# Designing a minibinder against a mycobacterial DUF3558 protein

The target is a DUF3558 domain-containing protein from *Mycobacteroides franklinii*, possibly represented here by one domain. Its binding site combines strands bearing polar and hydrophobic side chains, a loop with methionines and branched hydrophobic residues, and a stretch rich in charges.

Target sequence: MPAPHPPPDEHSDGTPFEPCTAFTAEELRGWGVDPSTVDDMSVEMHNLIRGCAWWQTNESWSLTINVLNASVERYLRPDKLLKLQEPVTVGGLSGAVNSSSGRQIHCDIVLPSRKAVVFFSVRVTSGREGALLVPDACNKAVDVATAVAGRLPQ

Starting 69-residue minibinder: MSPELEKEYEELEDIAARMQDNDFSDPEEFERFVKRFSKFVDKVLAEDPSDIEDLFPLVHMVREAKFYR

Backbone model:
């Protein structure tokens, strides 16, 4: 477990949901990641993003769950840097999906929580083992987001 | 954002897109970009914090790029 976090400041306090403490070890193992690999992914840029990442035991894929003070609508607008952005409904919530097929397979499911969004990001980093364990990054991200959606304050 | 900040954001966006196309292969270039972008975030927050949402594509890229190093 990461060390206790200070409360979020005004730059990422749009939801009380805290990904770094929201899940039991059993839940994380059930999704296929090793709870002991937890890494605090908060960004030093004025605390604009907060959350944690967990890795599969051999580091062939990872799960990152982040909070940002943004809207789902922002992730449905065309952008030079945001590729493949489509609406999706997950766990009864209207969100967005972003995926790529570059050198690393990566998929984000973006769900609303009050004045913030919560990202469920799956990245496959090892070709053969990662592809066998997570053949579809978006399906894995949807599975996790579906399990968590009911816990996101609205 | 002010026109001056919008122009600087567009420059940063163009640099970021090129780095993404090159799979962030130059770590010194990336570190210089991160420092420049971090100072730009300070300017946006000083002018109007509500504009921060428009910066999140670059914030994500900075965060995600570190996974490749």
């Amino acid at each position: 477990m990461p060390a206790p976090h200070p409360p979020p400041d005004e730059h990422s306090d749009g939801t009380p949901f805290e990904p770094c403490t929201a899940f039991t070890a059993e839940e994380l193992r059930g999704w296929g990641v090793d709870p002991s690999t937890v890494d605090d992914m908060s960004v030093e840029m004025h605390n604009l993003i907060r959350g944690c990442a967990w890795w599969q035991t051999n580091e062939s894929w990872s799960l990152t769950i982040n909070v940002l003070n943004a809207s789902v609508e922002r992730y449905l607008r065309p952008d030079k840097l945001l590729k493949l952005q489509e609406p999706v409904t997950v766990g009864g919530l209207s969100g967005a999906v972003n995926s790529s097929s570059g050198r690393q397979i990566h998929c984000d499911i973006v769900l609303p929580s009050r004045k913030a969004v919560v990202f469920f990001s799956v990245r496959v980093t090892s070709g053969r083992e990662g592809a066998l364990l997570v053949p579809d990054a978006c399906n894995k991200a949807v599975d996790v987001a579906t399990a968590v959606a009911g816990r996101l304050p609205q | 954002m002010s026109p001056e900040l919008e122009k600087e954001y567009e420059e940063l966006e163009d640099i970021a897109a090129r780095m993404q196309d090159n799979d962030f292969s130059d770590p010194e270039e990336f570190e210089r970009f991160v420092k420049r972008f971090s100072k730009f975030v300070d300017k946006v927050l000083a002018e109007d914090p509500s504009d921060i949402e428009d910066l999140f594509p670059l914030v994500h890229m900075v965060r995600e790029a570190k996974f490749y190093r």

All structures and binding changes are computed from modelled interfaces rather than measured. Each variant is built on and compared with the template, the best design so far. Target residues are always identified as such; all others belong to the binder.

## 1. p.Glu53His, p.His60Arg and p.Tyr68Arg

In helix 3, Glu53 hydrogen-bonds to target Ser71, His60 rests on target Ile49 and Phe119, and Tyr68 meets target Gln104. With these replacements, predicted binding weakens sharply. No reliable bound arrangement emerges, so contacts cannot explain the loss. The starting design remains the template.

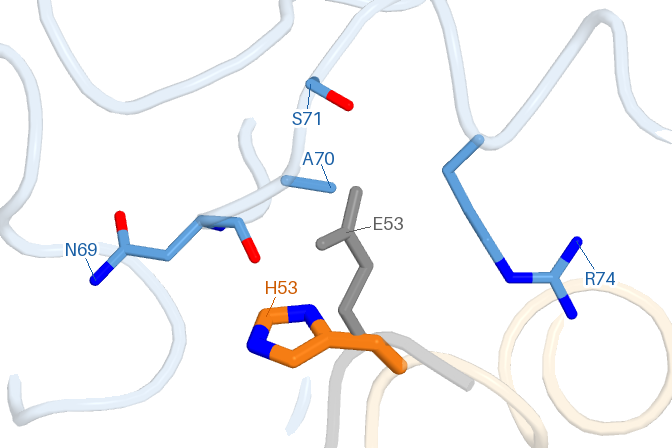
The p.Glu53His replacement near target Ala70, Ser71 and Arg74, with the old side chain gray, the new one orange and target residues blue. In every panel, a dashed line is a polar contact in that particular model; the text follows the consensus of the predictions, so the two can differ.

## 2. p.Asp21Ala, p.Asp42Thr and p.Asp54Arg

Asp21 (helix 1) grazes target Lys83, Asp42 (helix 2) hydrogen-bonds to target His46, and Asp54 (helix 3) forms a salt bridge with target Arg77. The net prediction is essentially unaffected binding, and the template stays. The binder shifts, Thr42 keeps the hydrogen bond, and Ala21 and Arg54 make no lasting contact, suggesting that the salt bridge is dispensable here.

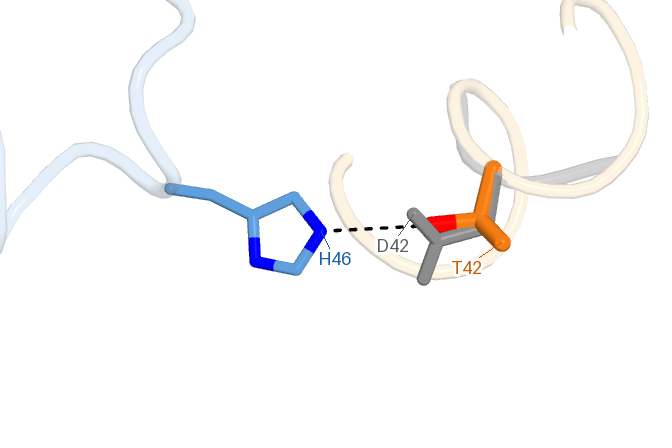
The p.Asp42Thr replacement beside target His46, with the old binder superimposed on the new pose.

## 3. p.Asp54Glu

Asp54, the partner of target Arg77, now changes alone. With glutamate introduced, modelled affinity holds steady, and the template is retained. Glu54 pairs with both target Arg74 and Arg77, but Asp23 loses its salt bridge to target Arg103, perhaps offsetting the gain.

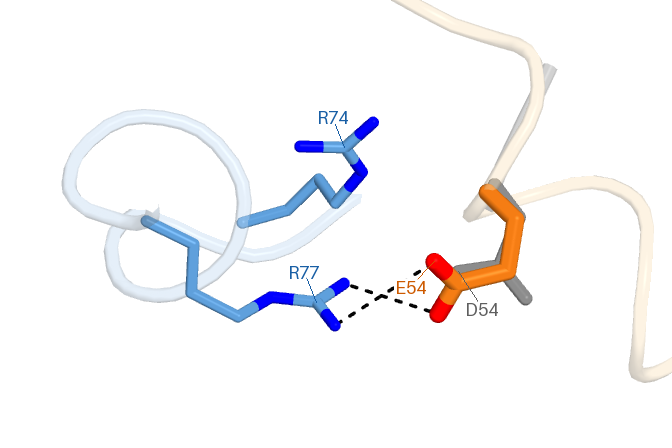
The p.Asp54Glu replacement with target Arg74 and Arg77.

## 4. p.Ala17Gly

Ala17 in helix 1 only brushes target Leu81. The replacement leaves predicted binding about as it is and is not adopted. Glycine makes the same marginal contact, so the alanine methyl group probably contributes little.

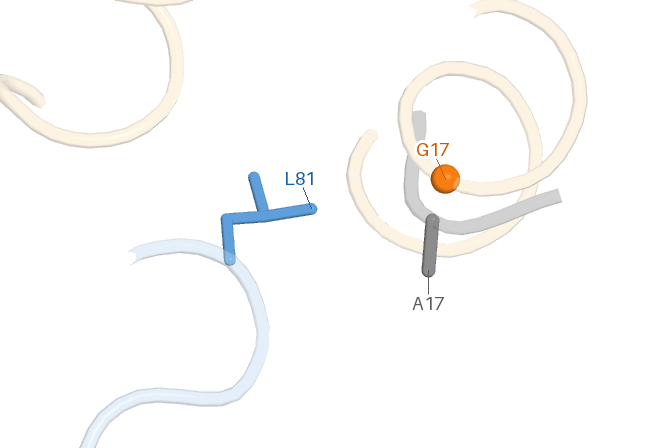
The p.Ala17Gly replacement near target Leu81.

## 5. p.Phe56Leu, p.His60Tyr and p.Arg63Gln

Along helix 3, Phe56 lies against target Leu48, Ile49, Leu68 and Ala70, His60 meets target Ile49 and Phe119, and Arg63 hydrogen-bonds to the target's Asn66 and Met41 backbone. Computed binding strength seems far higher than for the template, and this variant takes its place.

Tyr60 keeps the contact with target Phe119 and adds hydrogen bonds to target Asp108 and Ser121. Gln63 preserves arginine's hydrogen bonds without its charge, while Leu56 covers most of the same patch. Tyrosine's longer reach to the polar strand residues is a plausible cause, although no replacement is isolated.

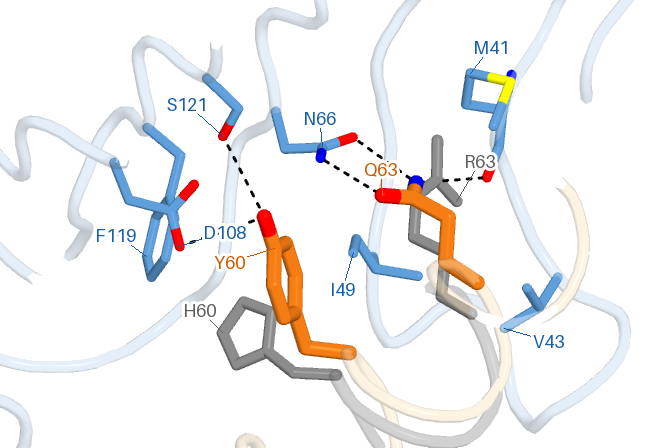
The p.Arg63Gln and p.His60Tyr replacements among target Met41, Asn66, Asp108, Phe119 and Ser121.

## 6. p.Gln20Ser

Gln20 in helix 1 lightly touches target Leu81 and Lys83. Against the new template, the predicted outcome is a loss. The shorter serine makes no persistent contact; those faint interactions may matter, but they offer little explanation.

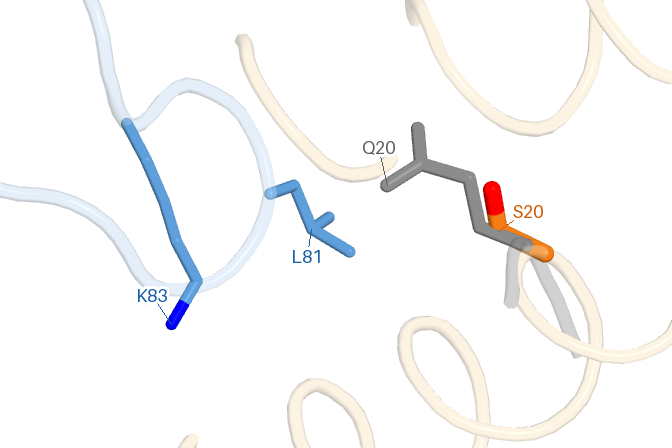
The p.Gln20Ser replacement near target Leu81 and Lys83.

## 7. p.Gln63Asp

Gln63 lies against target Met41 and Val43, hydrogen-bonding to the former's backbone and to target Asn66. With aspartate, modelled binding weakens greatly. Of these contacts, only the bond to target Asn66 survives. Unlike glutamine and arginine, the short, charged aspartate cannot donate a hydrogen bond to a backbone carbonyl, which probably contributes alongside the lost packing.

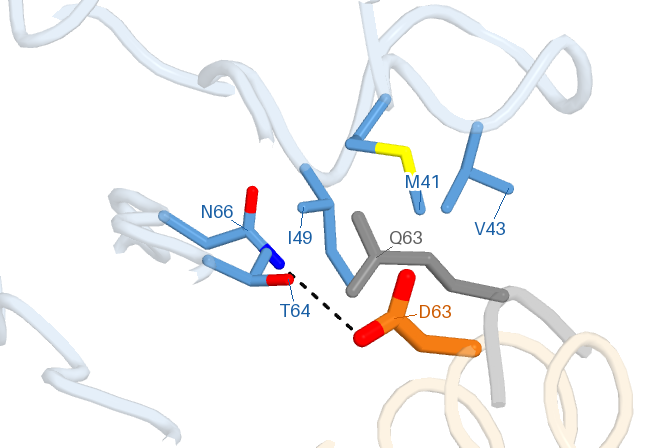
The p.Gln63Asp replacement with target Met41, Val43 and Asn66.

## 8. p.Pro57His

Pro57 in helix 3 sits against target Arg74 and Asp79. The bottom line for histidine is poorer predicted binding. His57 contacts target Tyr75, Asp79 and Leu82, while Val41 and Val62 lose their packing against target Met45 and Val43, respectively. The larger ring may disturb how the binder sits.

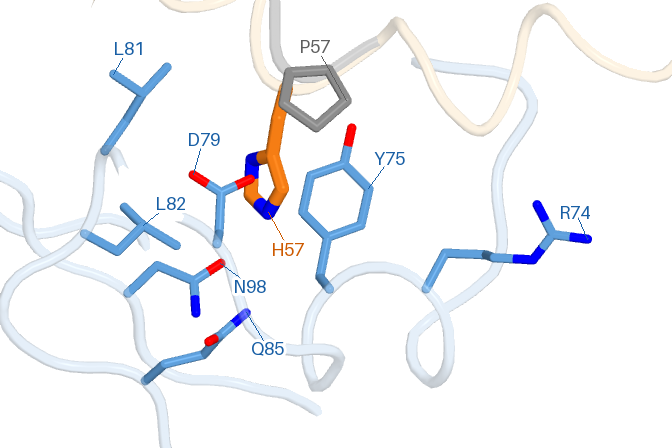
The p.Pro57His replacement among target Arg74, Tyr75, Asp79 and Leu82.

## 9. p.Asp14Gly, p.Ala17Met and p.Asn22Asp

In helix 1, Asp14 forms a salt bridge with target Lys80, Ala17 skims target Lys80 and Leu81, and Asn22 has no regular target partner. With these replacements introduced, computed affinity falls. Met17 packs against both target residues, but Gly14 loses the bridge and Asp22 remains unengaged. The missing charge pair and glycine's low helix propensity may outweigh the added packing.

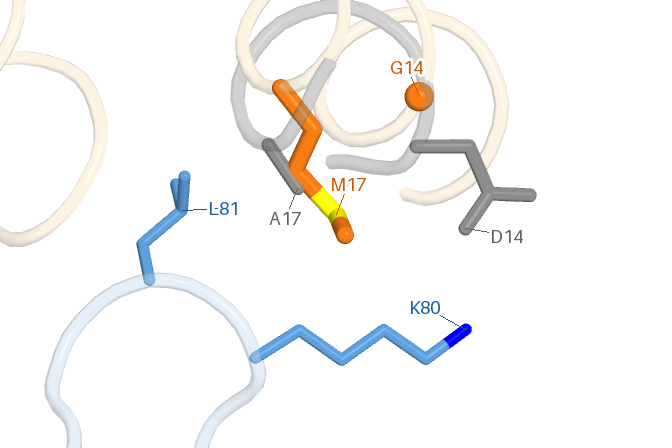
The p.Ala17Met and p.Asp14Gly replacements beside target Lys80 and Leu81.

## 10. p.Lys66Asn

Lys66 in helix 3 leans on target Met41. The expected effect of asparagine is to weaken binding. The new residue touches target Met41 and Met45, but Val41 parts from target Met45 and Leu56 from target Leu48. These indirect losses may matter more than the local gain.

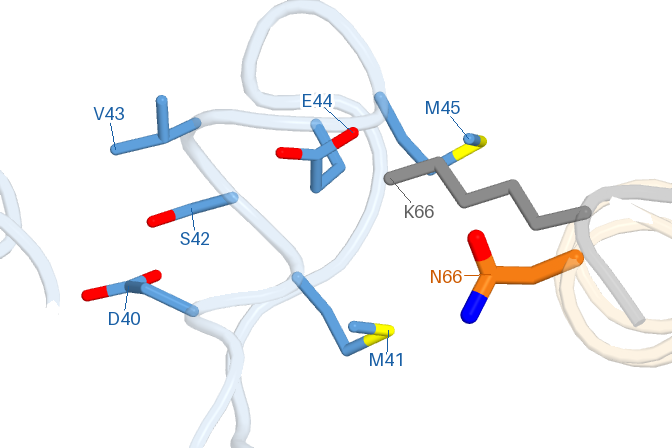
The p.Lys66Asn replacement beside the target loop from Asp40 to Met45.

## 11. p.Asp23Trp, p.Val34Lys and p.Leu56Tyr

Asp23, in a loop, pairs with target Arg103, Val34 in helix 2 grazes target Met45, and Leu56 contacts target Leu48, Leu68 and Ala70. Predicted binding strength seems far lower than for the template. Trp23 disengages, Lys34 stays peripheral, and Tyr56 gains contacts, including a hydrogen bond to the backbone of target Leu48, while Tyr60 loses its bond to target Asp108. Extra bulk at position 56 or the lost salt bridge could contribute, but the effects cannot be separated.

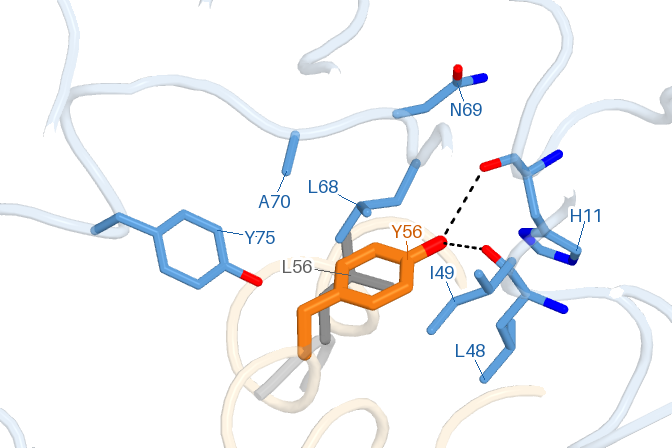
The p.Leu56Tyr replacement among target Leu48, Ile49, Leu68, Ala70 and Tyr75.

## 12. p.Tyr68Phe

Tyr68, at the end of helix 3, makes only glancing contact with target Gln104 and Arg123 in this template. The computed binding outcome is a gain, and the variant becomes the template. Phe68 settles against target Gln104, and Glu13 gains a salt bridge to target Lys80. Removing the hydroxyl may let the ring fit more closely.

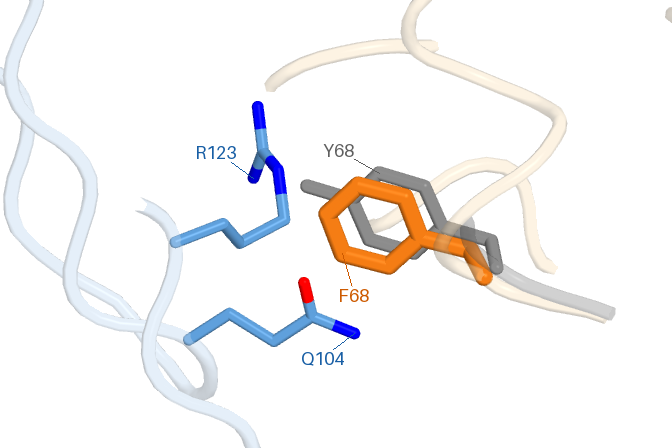
The p.Tyr68Phe replacement with target Gln104 and Arg123.

## 13. p.Val59Tyr

Val59 in helix 3 nestles against target Leu48 and Ile49. With tyrosine, predicted binding weakens severely. Tyr59 keeps those partners and hydrogen-bonds to the backbone of target Met45, but Val41 and Leu45 lose contact with target Met45 and His11, respectively. The large ring probably crowds helix 2 away from the target.

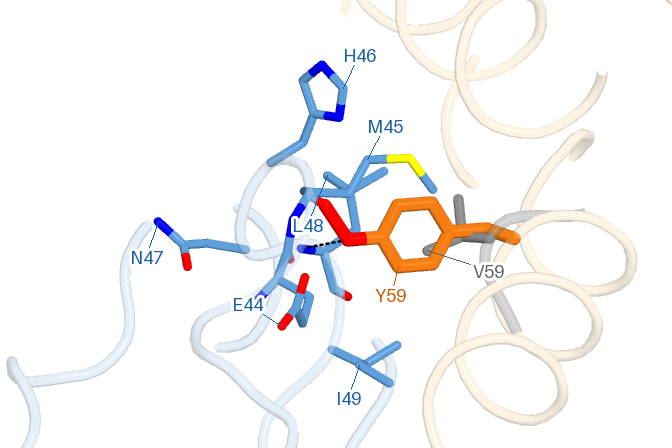
The p.Val59Tyr replacement near target Met45, Leu48 and Ile49.

## 14. p.Val41Ile

Val41 in helix 2 rests on target Met45 and His46. The net result is poorer modelled binding. Ile41 contacts target His46 and Leu48, while Leu56 loses target Leu48 and Tyr60 loses a hydrogen bond to target His106. Even one extra carbon appears to upset the packing here.

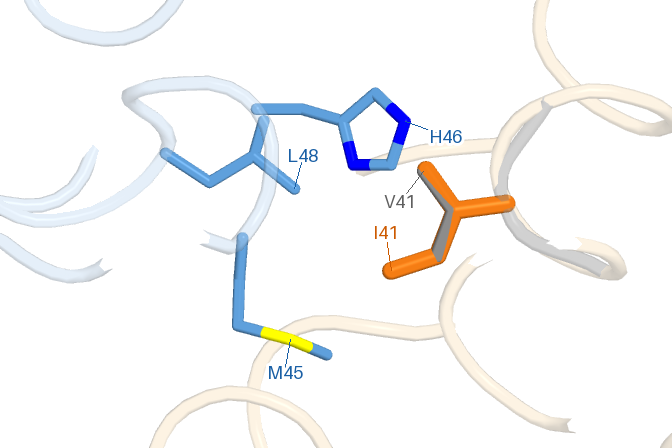
The p.Val41Ile replacement with target Met45, His46 and Leu48.

## 15. p.Leu45Ile, p.Asp54Gln and p.Lys66Asn

Leu45 in helix 2 touches target His11 and His46, Asp54 pairs with target Arg74 and Arg77, and Lys66 contacts the target's Met41 and Ser42 backbone. With these replacements introduced, predicted affinity falls. Ile45 keeps its partners, Gln54 loses the salt bridges, and position 66 disengages. Because p.Lys66Asn is also unfavorable alone, whereas position 54 tolerates change in the starting design, losing the lysine is a likely contributor.

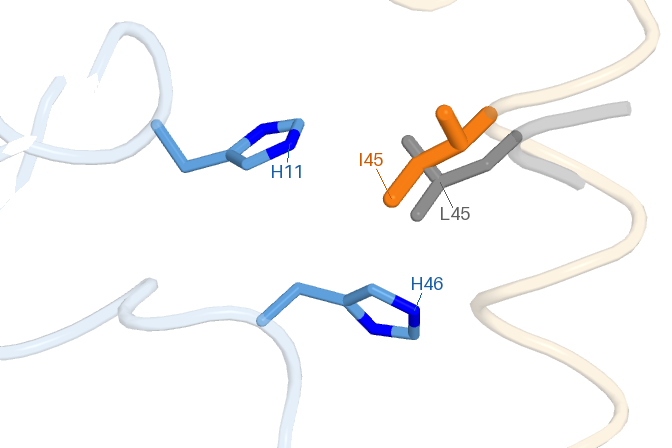
The p.Leu45Ile replacement beside target His11 and His46.

## 16. p.Ala16Lys, p.Lys66Tyr and p.Phe68Asp

Ala16 in helix 1 meets target Leu81, Lys66 engages target Met41 and Ser42, and Phe68 lies on target Gln104. What these replacements do to predicted binding is weaken it greatly. Lys16 and Tyr66 find no stable partners, and Asp68 trades ring packing for a salt bridge to target Arg123. That bridge apparently cannot compensate for the combined losses.

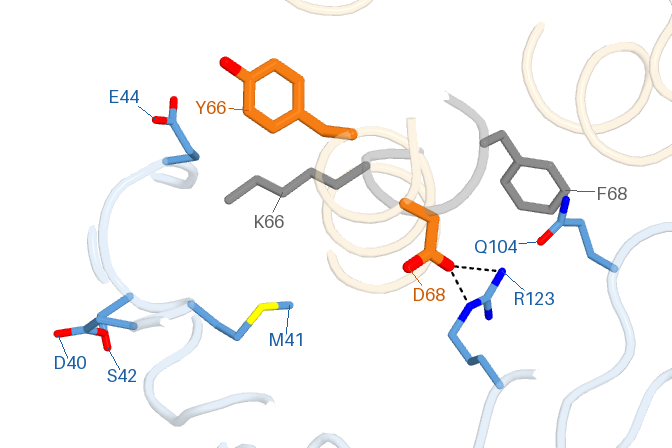
The p.Lys66Tyr and p.Phe68Asp replacements with target Met41, Ser42, Gln104 and Arg123.

## The final design and what the target favors

Variant 12 is the best overall. It carries p.Phe56Leu, p.His60Tyr, p.Arg63Gln and p.Tyr68Phe, and is predicted to bind far better than the starting design, with a confidently modelled interface.

Final sequence: MSPELEKEYEELEDIAARMQDNDFSDPEEFERFVKRFSKFVDKVLAEDPSDIEDLLPLVYMVQEAKFFR

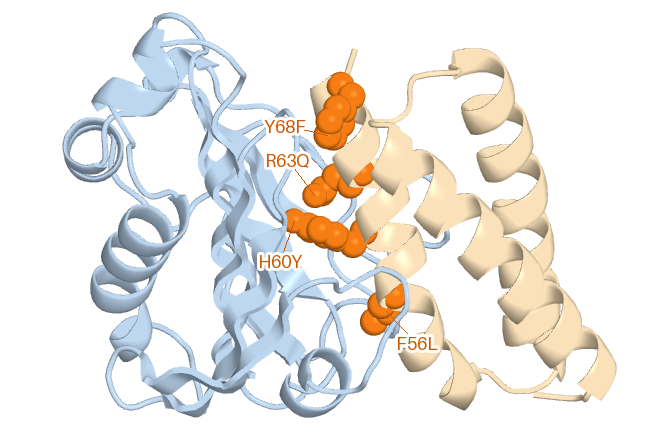
The final complex, with the target pale blue, the binder pale orange and side chains that differ from the start as orange spheres.

The predictions favor an interface carried by helix 3. Leu56, Tyr60 and Gln63 are supported as a set: an aliphatic residue for target Leu48 and Leu68, a hydroxyl-bearing ring for target Phe119, His106, Asp108 and Ser121, and a long hydrogen-bond donor for the backbone of target Met41. Around them, the preference is for compact Pro57 and Val59, a long, flexible Lys66 and a nonpolar ring at position 68.

Helix 2 supplies a small Val41 against target Met45 and His46. Acidic Glu13, Asp14, Asp21 and Asp54 face the target's lysines and arginines, although the last two appear replaceable.

The predictions argue against added bulk at positions 41, 57 and 59, aspartate at 63, and shortening Gln20 or Lys66. A new local contact is a poor bargain when it comes with lost packing against the target loop from Met41 to Ile49.